The target is a winged helix-turn-helix transcriptional regulator from Thiothrix: MHHDQNYDLTMDEASLQEKDIEAACRSLKAIAHPLRLKILCVLGKHEMSVQEIVDYVGTSQSNVSQHLTIMREKGLLHSRKDSNRVFYRISENRASLLHACSSFR

The starting antibody Fv (heavy chain H: and light chain L:, each numbered sequentially; target residues take no prefix): VH: QVQLQESGPGLVKPSETLSLTCTVSGSSISQNGFHWVRQPPGKGLEGLGVIIFDGSTYYNSALMSRVTISKDNSKSQVSLKMSSLTAADTAVYYCAREDVDIDETVWGQGTTVTVSS VL: DIQMTQSPSSLSASLGDRVTISCSASQGISFGLNWYQQKPDGTVKLLIYYASNLQSGVPSRFSGSGSGTDYTLTISSLQPEDIATYYCQQLRSDPLTFGGGTKLEIK

The predicted pose of the binder on its target:
């Protein structure tokens, strides 16, 4: 048995669509910078330390760290601390953004 | 519209600690990095360090034992402390705000510090 | 630390001249380089970010180029208000170091 749903603009559905649009906008803003897009593509599906990201991206650790913080606060990345190192990975619900990286190869 | 103003003592004695404040107007500072840069008379610019969003600092290696940079987001202020002053620390001191999101850097006017007996 | 070498250390040029200032890094910096202008009154502003991007409000006669270790600031037609000292800064590795400066004068 499947549930057939017609998409119309009710007040409750318009409210949910607005929340979805705002979340998508935050994700797009999080990658709307050349360096942040480069970070996204360097990370791919991997988890990397800040130093590893710096080595691949080719800018300072202070600059990379600022962009990583922006991306994490906008929900694009997750971080974890292991000893005195910080590691980043792309949030699972944002993995589709990696499709843009294939277009640049 | 964003303005930075450095303030602090103009004259300081050797061996004392320099304390400077950079006051930022026209914007919140919570999402910005801040640099302290100095220029001795007749010489070039020398970076002292940077503080970023989370309070992490990256100091000039030659000065890191004497320099502390801090940020108070609620007061829109960035501070520099430098200990064990000598005459070689006489310089104009600048703060600069970096917004990495829009690739903008705004400098303060600078404040002159003279280290002399 | 990455050392930045600027040349020349000083330069005199005539109004309307094309002026070129060079900056060399002790290792590759992958376009991580800013150019700053310091006016005689001490005022500093950003001209070029990430080697070639013109900051908002900066005249189009300024341009930046280069790659790897070698970068250039160019003023296509020198104007009186361009009397200043110009500094490069590498952004590749902390601490973010400056070149020694190039003092530009009108002859």

All structures and outcomes here are computed predictions, with no binding measurements behind them.

## Variant 1

Q: What does L:p.Gly32Asn in CDR-L1 do to the starting design, our first reference?

A: It is expected to help. The glycine has no lasting contact with the target, whereas asparagine reaches a target loop, hydrogen bonding to the Gly58 backbone and to Thr59, against which it also rests. This appears to outweigh the loss of the hydrogen bond from L:Tyr50 to Asn63. The variant becomes the reference.

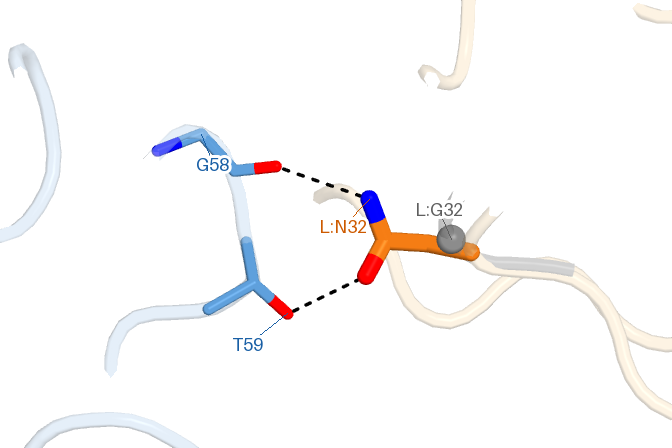
L:p.Gly32Asn beside Gly58 and Thr59, with the old side chain gray, the new one orange and target residues blue. Each close-up shows one of several predicted models, with close polar atoms joined by dashes; only those that persist from model to model count as bonds in the text.

## Variant 2

Q: How does H:p.Asp101Gln/H:p.Asp103Phe in CDR-H3 fare?

A: It is predicted to bind more weakly. H:Asp101 forms a salt bridge with Arg36, and H:Asp103 a hydrogen bond with His33. The glutamine finds no stable partner, and the phenylalanine only grazes Lys29 and Arg36. Acidic side chains probably suit this basic patch, though the cost cannot be divided between the mutations. Neither is kept.

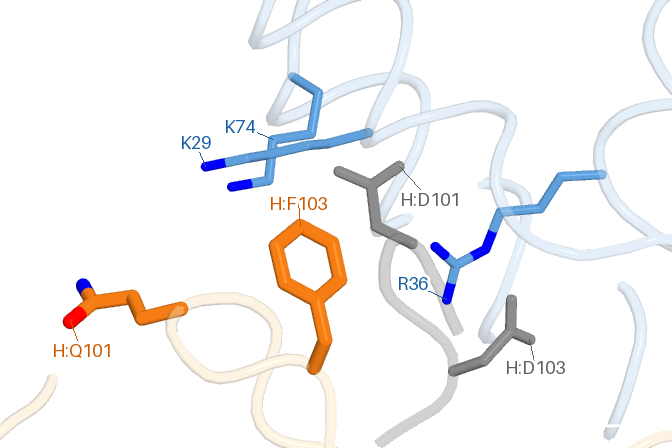
H:p.Asp101Gln/H:p.Asp103Phe near Lys29, Arg36 and Lys74, with the old binder overlaid on the new pose.

## Variant 3

Q: What follows from H:p.Glu98Val, near the start of CDR-H3?

A: The variant ranks worse, so glutamate stays. Either side chain only brushes Gln66, and the variant even gains packing of H:Ile52 against Ser62 and a salt bridge from H:Asp103 to Arg36. The contacts do not explain this result.

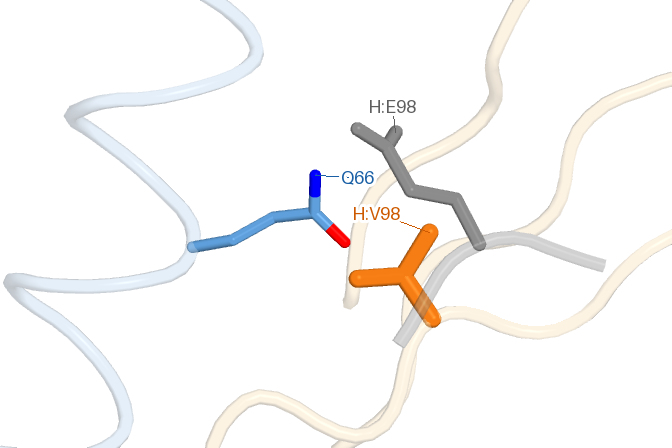
H:p.Glu98Val next to Gln66.

## Variant 4

Q: What is the effect of H:p.Val50Glu/L:p.Leu96Ile, in CDR-H2 and CDR-L3?

A: The pair is expected to reduce affinity and is dropped. Glutamate hydrogen bonds to Ser62, which valine hardly reaches, while isoleucine trades leucine's faint contact with Ser60 for one with Ser62. Elsewhere, H:Gly33 loses its backbone bond to Gln66 and H:Tyr58 its packing against Gln61. Those losses, or the cost of placing a charge in the interface, may outweigh the new bond.

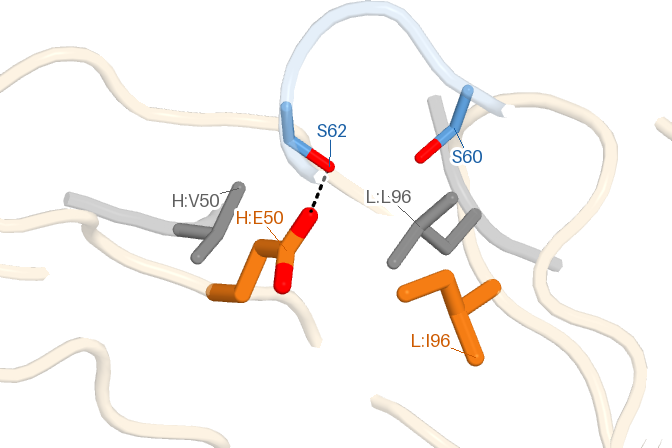
H:p.Val50Glu/L:p.Leu96Ile with Ser60 and Ser62.

## Variant 5

Q: How does H:p.Asp103His/L:p.Asp94Ser, in CDR-H3 and CDR-L3, compare with the reference?

A: It is predicted to bind worse. Histidine lies against His33 without the hydrogen bond that H:Asp103 makes. L:Asp94 bonds to the backbone of Gln61 and Ser62 and to the Ser62 side chain, whereas serine merely skims Ser60. Either loss of polar pairing could be responsible, and both aspartates remain.

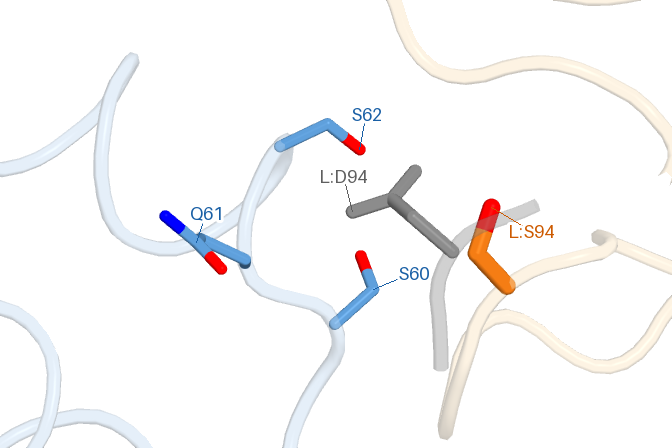
L:p.Asp94Ser beside Ser60, Gln61 and Ser62.

## Variant 6

Q: What happens with H:p.Gly33Ser/L:p.Leu96Gln, in CDR-H1 and CDR-L3?

A: These mutations are expected to hurt as a pair, and the reference stands. H:Gly33 bonds to Gln66 through its backbone; serine also bonds to Gln66 and presses against it. Glutamine replaces leucine's marginal contact with hydrogen bonds to Ser60 and Ser62. The contacts look richer, so they do not account for the outcome.

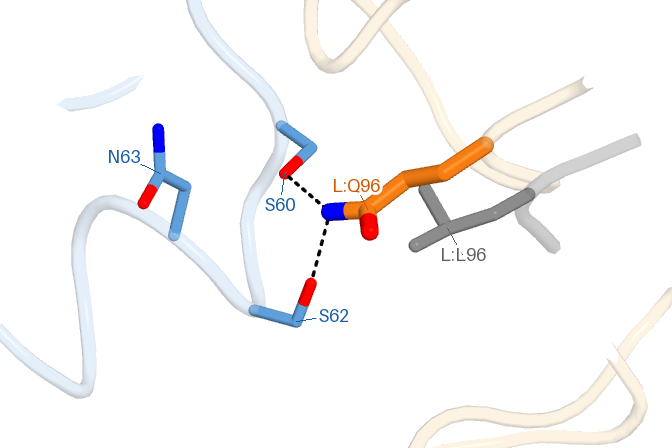
L:p.Leu96Gln near Ser60, Ser62 and Asn63.

## Variant 7

Q: What about L:p.Leu96Tyr alone, at the same CDR-L3 position?

A: It is predicted to bind more tightly and becomes the reference. Where leucine scarcely meets Ser60, tyrosine packs against it and hydrogen bonds to Ser60 and Ser62. Nearby, L:Arg92 gains a bond to the Thr59 backbone, while L:Leu91 loses its backbone bonds to Thr59 and Ser60. Glutamine reaches the same serines in variant 6, so the ring's packing may be the difference, although the second mutation there clouds the comparison.

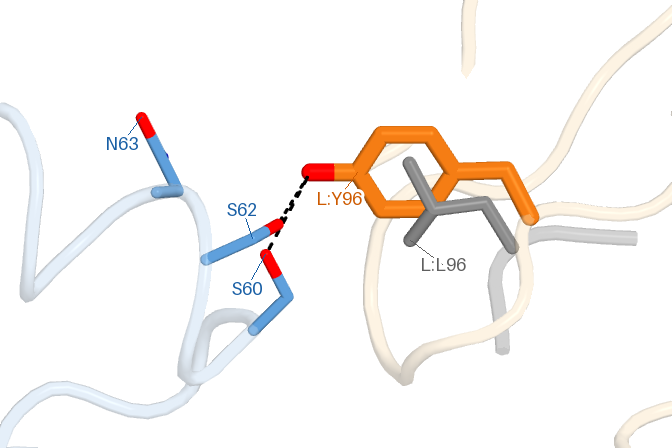
L:p.Leu96Tyr near Ser60, Ser62 and Asn63.

## Variant 8

Q: Where does H:p.Asn32Phe/H:p.Phe53Met, in CDR-H1 and CDR-H2, leave the design?

A: It ranks better, and both mutations are carried forward. Position H:32 stays at the fringe of Gln66, and methionine covers the same helix face as the phenylalanine it replaces: Gln66, Thr69 and Ile70. H:Ile52 loses its packing against Ser62. A flexible side chain might fit the helix more comfortably, but the contacts show no clear gain and neither mutation is tested alone.

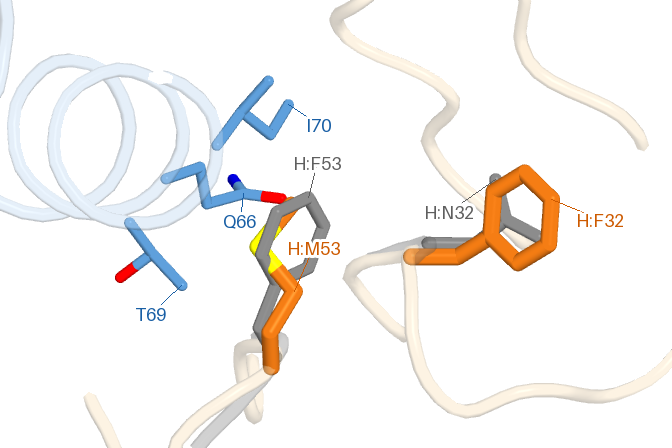
H:p.Asn32Phe/H:p.Phe53Met with Gln66, Thr69 and Ile70.

## Variant 9

Q: What comes of H:p.Met53His/H:p.Tyr58Asn, both in CDR-H2?

A: Weaker binding is predicted, so neither is adopted. Histidine keeps methionine's contact with Gln66 and Thr69 and adds a hydrogen bond to Thr69, but leaves Ile70. Asparagine exchanges tyrosine's packing against Gln61 and Ser62 for a bond to Ser62. Reduced nonpolar contact may matter, as may the bonds lost from H:Val100 to His33 and from L:Tyr96 to Ser62.

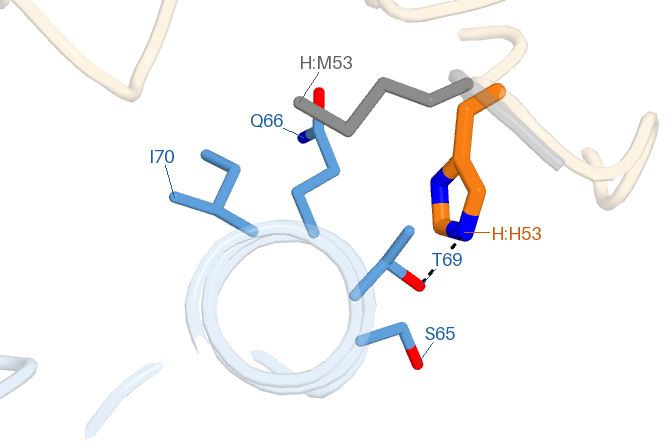
H:p.Met53His beside Ser65, Gln66, Thr69 and Ile70.

## Variant 10

Q: How does the design respond to L:p.Asp94Leu in CDR-L3?

A: The mutation is expected to hurt and is set aside. Leucine makes no persistent contact, and the aspartate's hydrogen bonds to Gln61 and Ser62 disappear. Carboxylates pair well with exposed backbone amides at the start of a helix, which plausibly explains this result and agrees with variant 5.

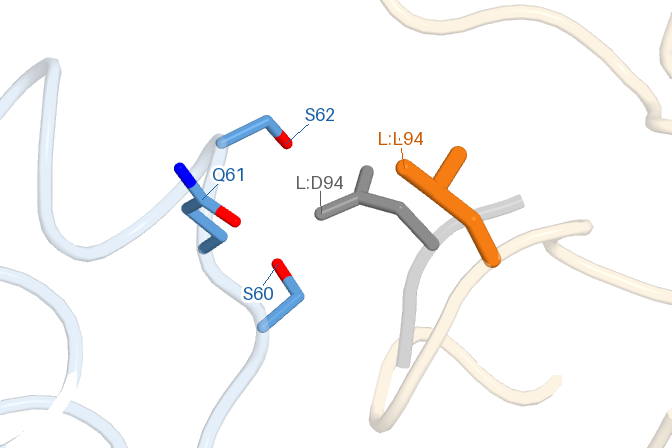
L:p.Asp94Leu beside Ser60, Gln61 and Ser62.

## Variant 11

Q: What does H:p.Phe34Trp/L:p.Leu91Phe do in CDR-H1 and CDR-L3?

A: It is expected to enhance affinity, giving a new reference. Position H:34 has no settled target contact before or after. L:Leu91 only skirts Thr59 and Ser60, whereas L:Phe91 hydrogen bonds to both through its backbone, so the ring may act by positioning its own loop. L:Tyr50 also regains Asn63, H:Ile52 meets Ser62 again, and H:Asp101 settles against Ile70. Either mutation could contribute.

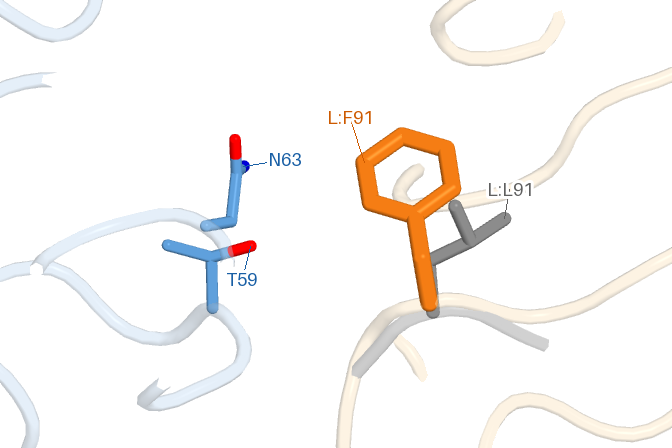
L:p.Leu91Phe with Thr59 and Asn63.

## Variant 12

Q: And H:p.Phe32Ser/L:p.Phe91Leu, in the same loops?

A: This variant ranks worse, and both phenylalanines stay. Position H:32 remains in only glancing contact with Gln66. Restoring leucine at L:91 comes with loss of the backbone bonds to Thr59 and Ser60 and of the bond from L:Tyr50 to Asn63. That mirrors variant 11 and suggests a role for L:Phe91, though neither variant isolates it.

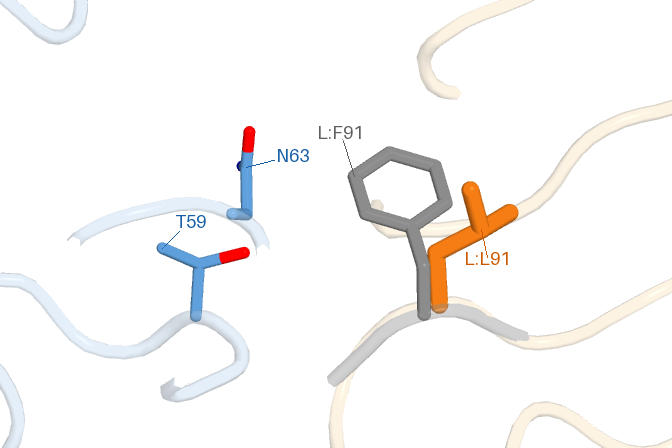
L:p.Phe91Leu with Thr59 and Asn63.

## Variant 13

Q: What happens when H:p.Tyr58Phe removes a hydroxyl from CDR-H2?

A: Predicted binding is about the same. Phenylalanine lies against Gln61 and Ser62 just as tyrosine does, suggesting that the hydroxyl adds little. The reference keeps tyrosine.

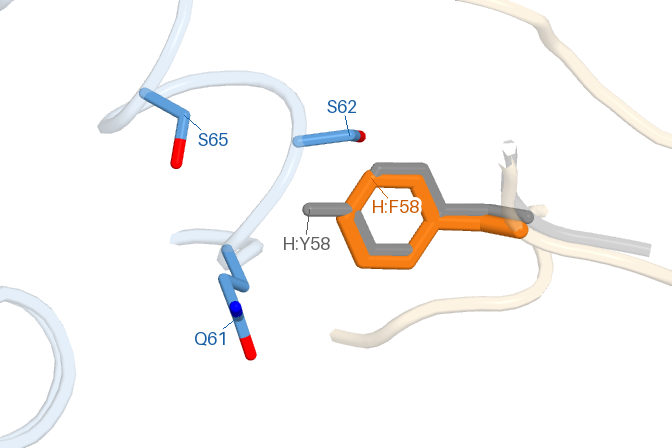
H:p.Tyr58Phe near Gln61, Ser62 and Ser65.

## Variant 14

Q: How does the smaller, polar ring of H:p.Tyr58His fare?

A: It ranks about level with the reference, which is retained. Histidine still rests against Gln61 but hydrogen bonds to Ser62 in place of packing there. L:Tyr96 makes the opposite switch at Ser62, so the changes may offset each other.

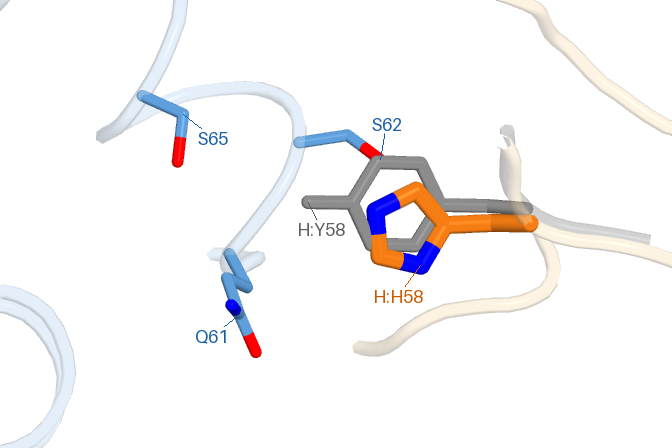
H:p.Tyr58His near Gln61, Ser62 and Ser65.

## Variant 15

Q: What if H:p.Tyr58Asp replaces that ring with an acid?

A: Little change in affinity is expected, and tyrosine again stays. Aspartate gives up the packing against Gln61 and Ser62, keeping only a slight touch on the latter, while L:Tyr96 shifts from bonding with Ser62 to leaning on it. The ring at H:58 seems dispensable despite its place in the interface.

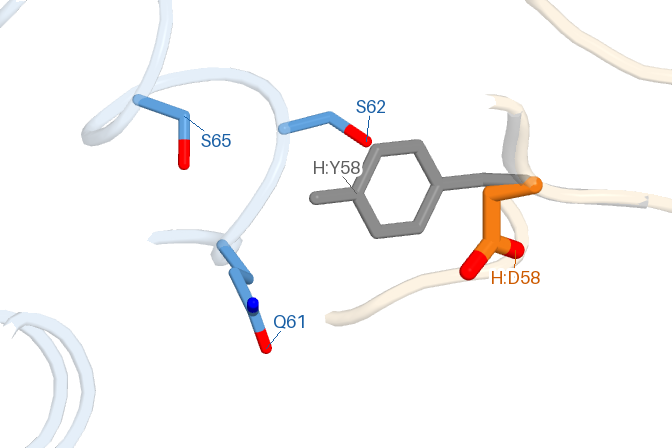
H:p.Tyr58Asp near Gln61, Ser62 and Ser65.

## Variant 16

Q: What is the result of H:p.Val100Gln/L:p.Arg92Tyr, in CDR-H3 and CDR-L3?

A: It is predicted to bind far more weakly and is discarded. Glutamine keeps valine's packing against Gln66 and His67 and adds hydrogen bonds to Asn63 and His67, but loses the backbone bond to His33. Tyrosine keeps the backbone pairing with Ser60 and lies against Gly58 and Thr59, without arginine's bond to the Gly58 backbone. H:Ile52, H:Asp101 and L:Tyr96 also lose packing, hinting at a wider disturbance of the fit.

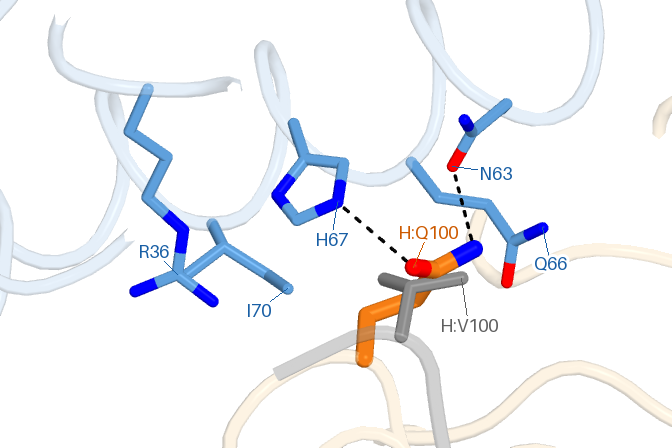
H:p.Val100Gln among Arg36, Asn63, Gln66, His67 and Ile70.

## Variant 17

Q: How does H:p.Val100His/L:p.Arg92Ser do at the same positions?

A: It ranks about the same, leaving the reference in place. Histidine preserves valine's backbone bond to His33 and its packing against Gln66 and His67. Serine loses arginine's contacts with Gly58 but still pairs with the Ser60 backbone. Heavy-chain contacts around Gln66 rearrange, and H:Met53 leaves Ile70. Arginine thus seems replaceable, and the large drop in variant 16 may instead reflect the lost His33 bond or a poor fit of either new side chain.

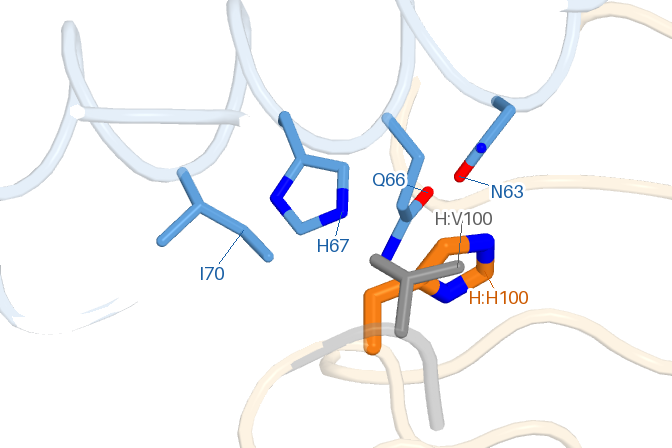
H:p.Val100His among Asn63, Gln66, His67 and Ile70.

## The final design

The best design is variant 11, which ranks far better than the start and has a confidently predicted interface. It carries H:p.Asn32Phe/H:p.Phe34Trp/H:p.Phe53Met and L:p.Gly32Asn/L:p.Leu91Phe/L:p.Leu96Tyr.

Its sequence: VH: QVQLQESGPGLVKPSETLSLTCTVSGSSISQFGWHWVRQPPGKGLEGLGVIIMDGSTYYNSALMSRVTISKDNSKSQVSLKMSSLTAADTAVYYCAREDVDIDETVWGQGTTVTVSS VL: DIQMTQSPSSLSASLGDRVTISCSASQGISFNLNWYQQKPDGTVKLLIYYASNLQSGVPSRFSGSGSGTDYTLTISSLQPEDIATYYCQQFRSDPYTFGGGTKLEIK

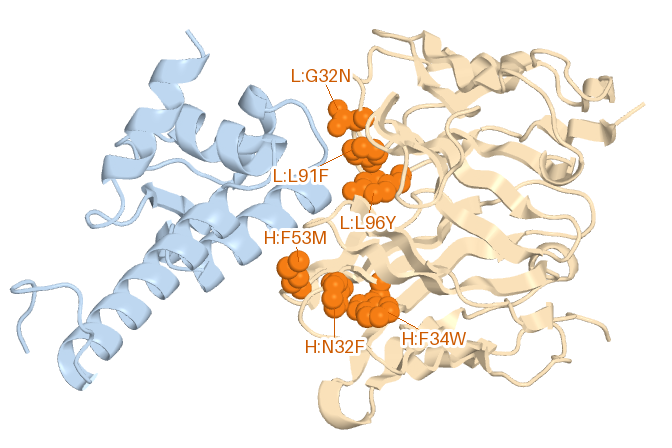
The whole final complex, with the target pale blue, the binder pale orange and side chains that differ from the start as orange spheres.

## What this target wants

Along Gly58 to Ser62, the predictions favor well-placed hydrogen bonding groups: asparagine at L:32, aspartate at L:94 and tyrosine at L:96, each supported by a single mutation. The backbones of L:91 and L:92 complete this network.

Against the helix bearing Gln66, His67, Thr69 and Ile70, they favor methionine at H:53 and valine or possibly histidine at H:100, with the backbone bond to His33 intact. Near Arg36 and His33, they favor aspartates at H:101 and H:103. These preferences come from paired mutations and are less certain, as are those for H:Phe32, H:Gly33, H:Trp34 and L:Phe91. Glutamate is preferred to valine at H:98 and bonds to Gln66 in the final model, while H:58 tolerates aromatic, polar and acidic side chains.

The predictions argue against removing the interface acids, and against adding polar groups at the expense of existing packing and backbone bonds, since several variants gain hydrogen bonds yet rank worse.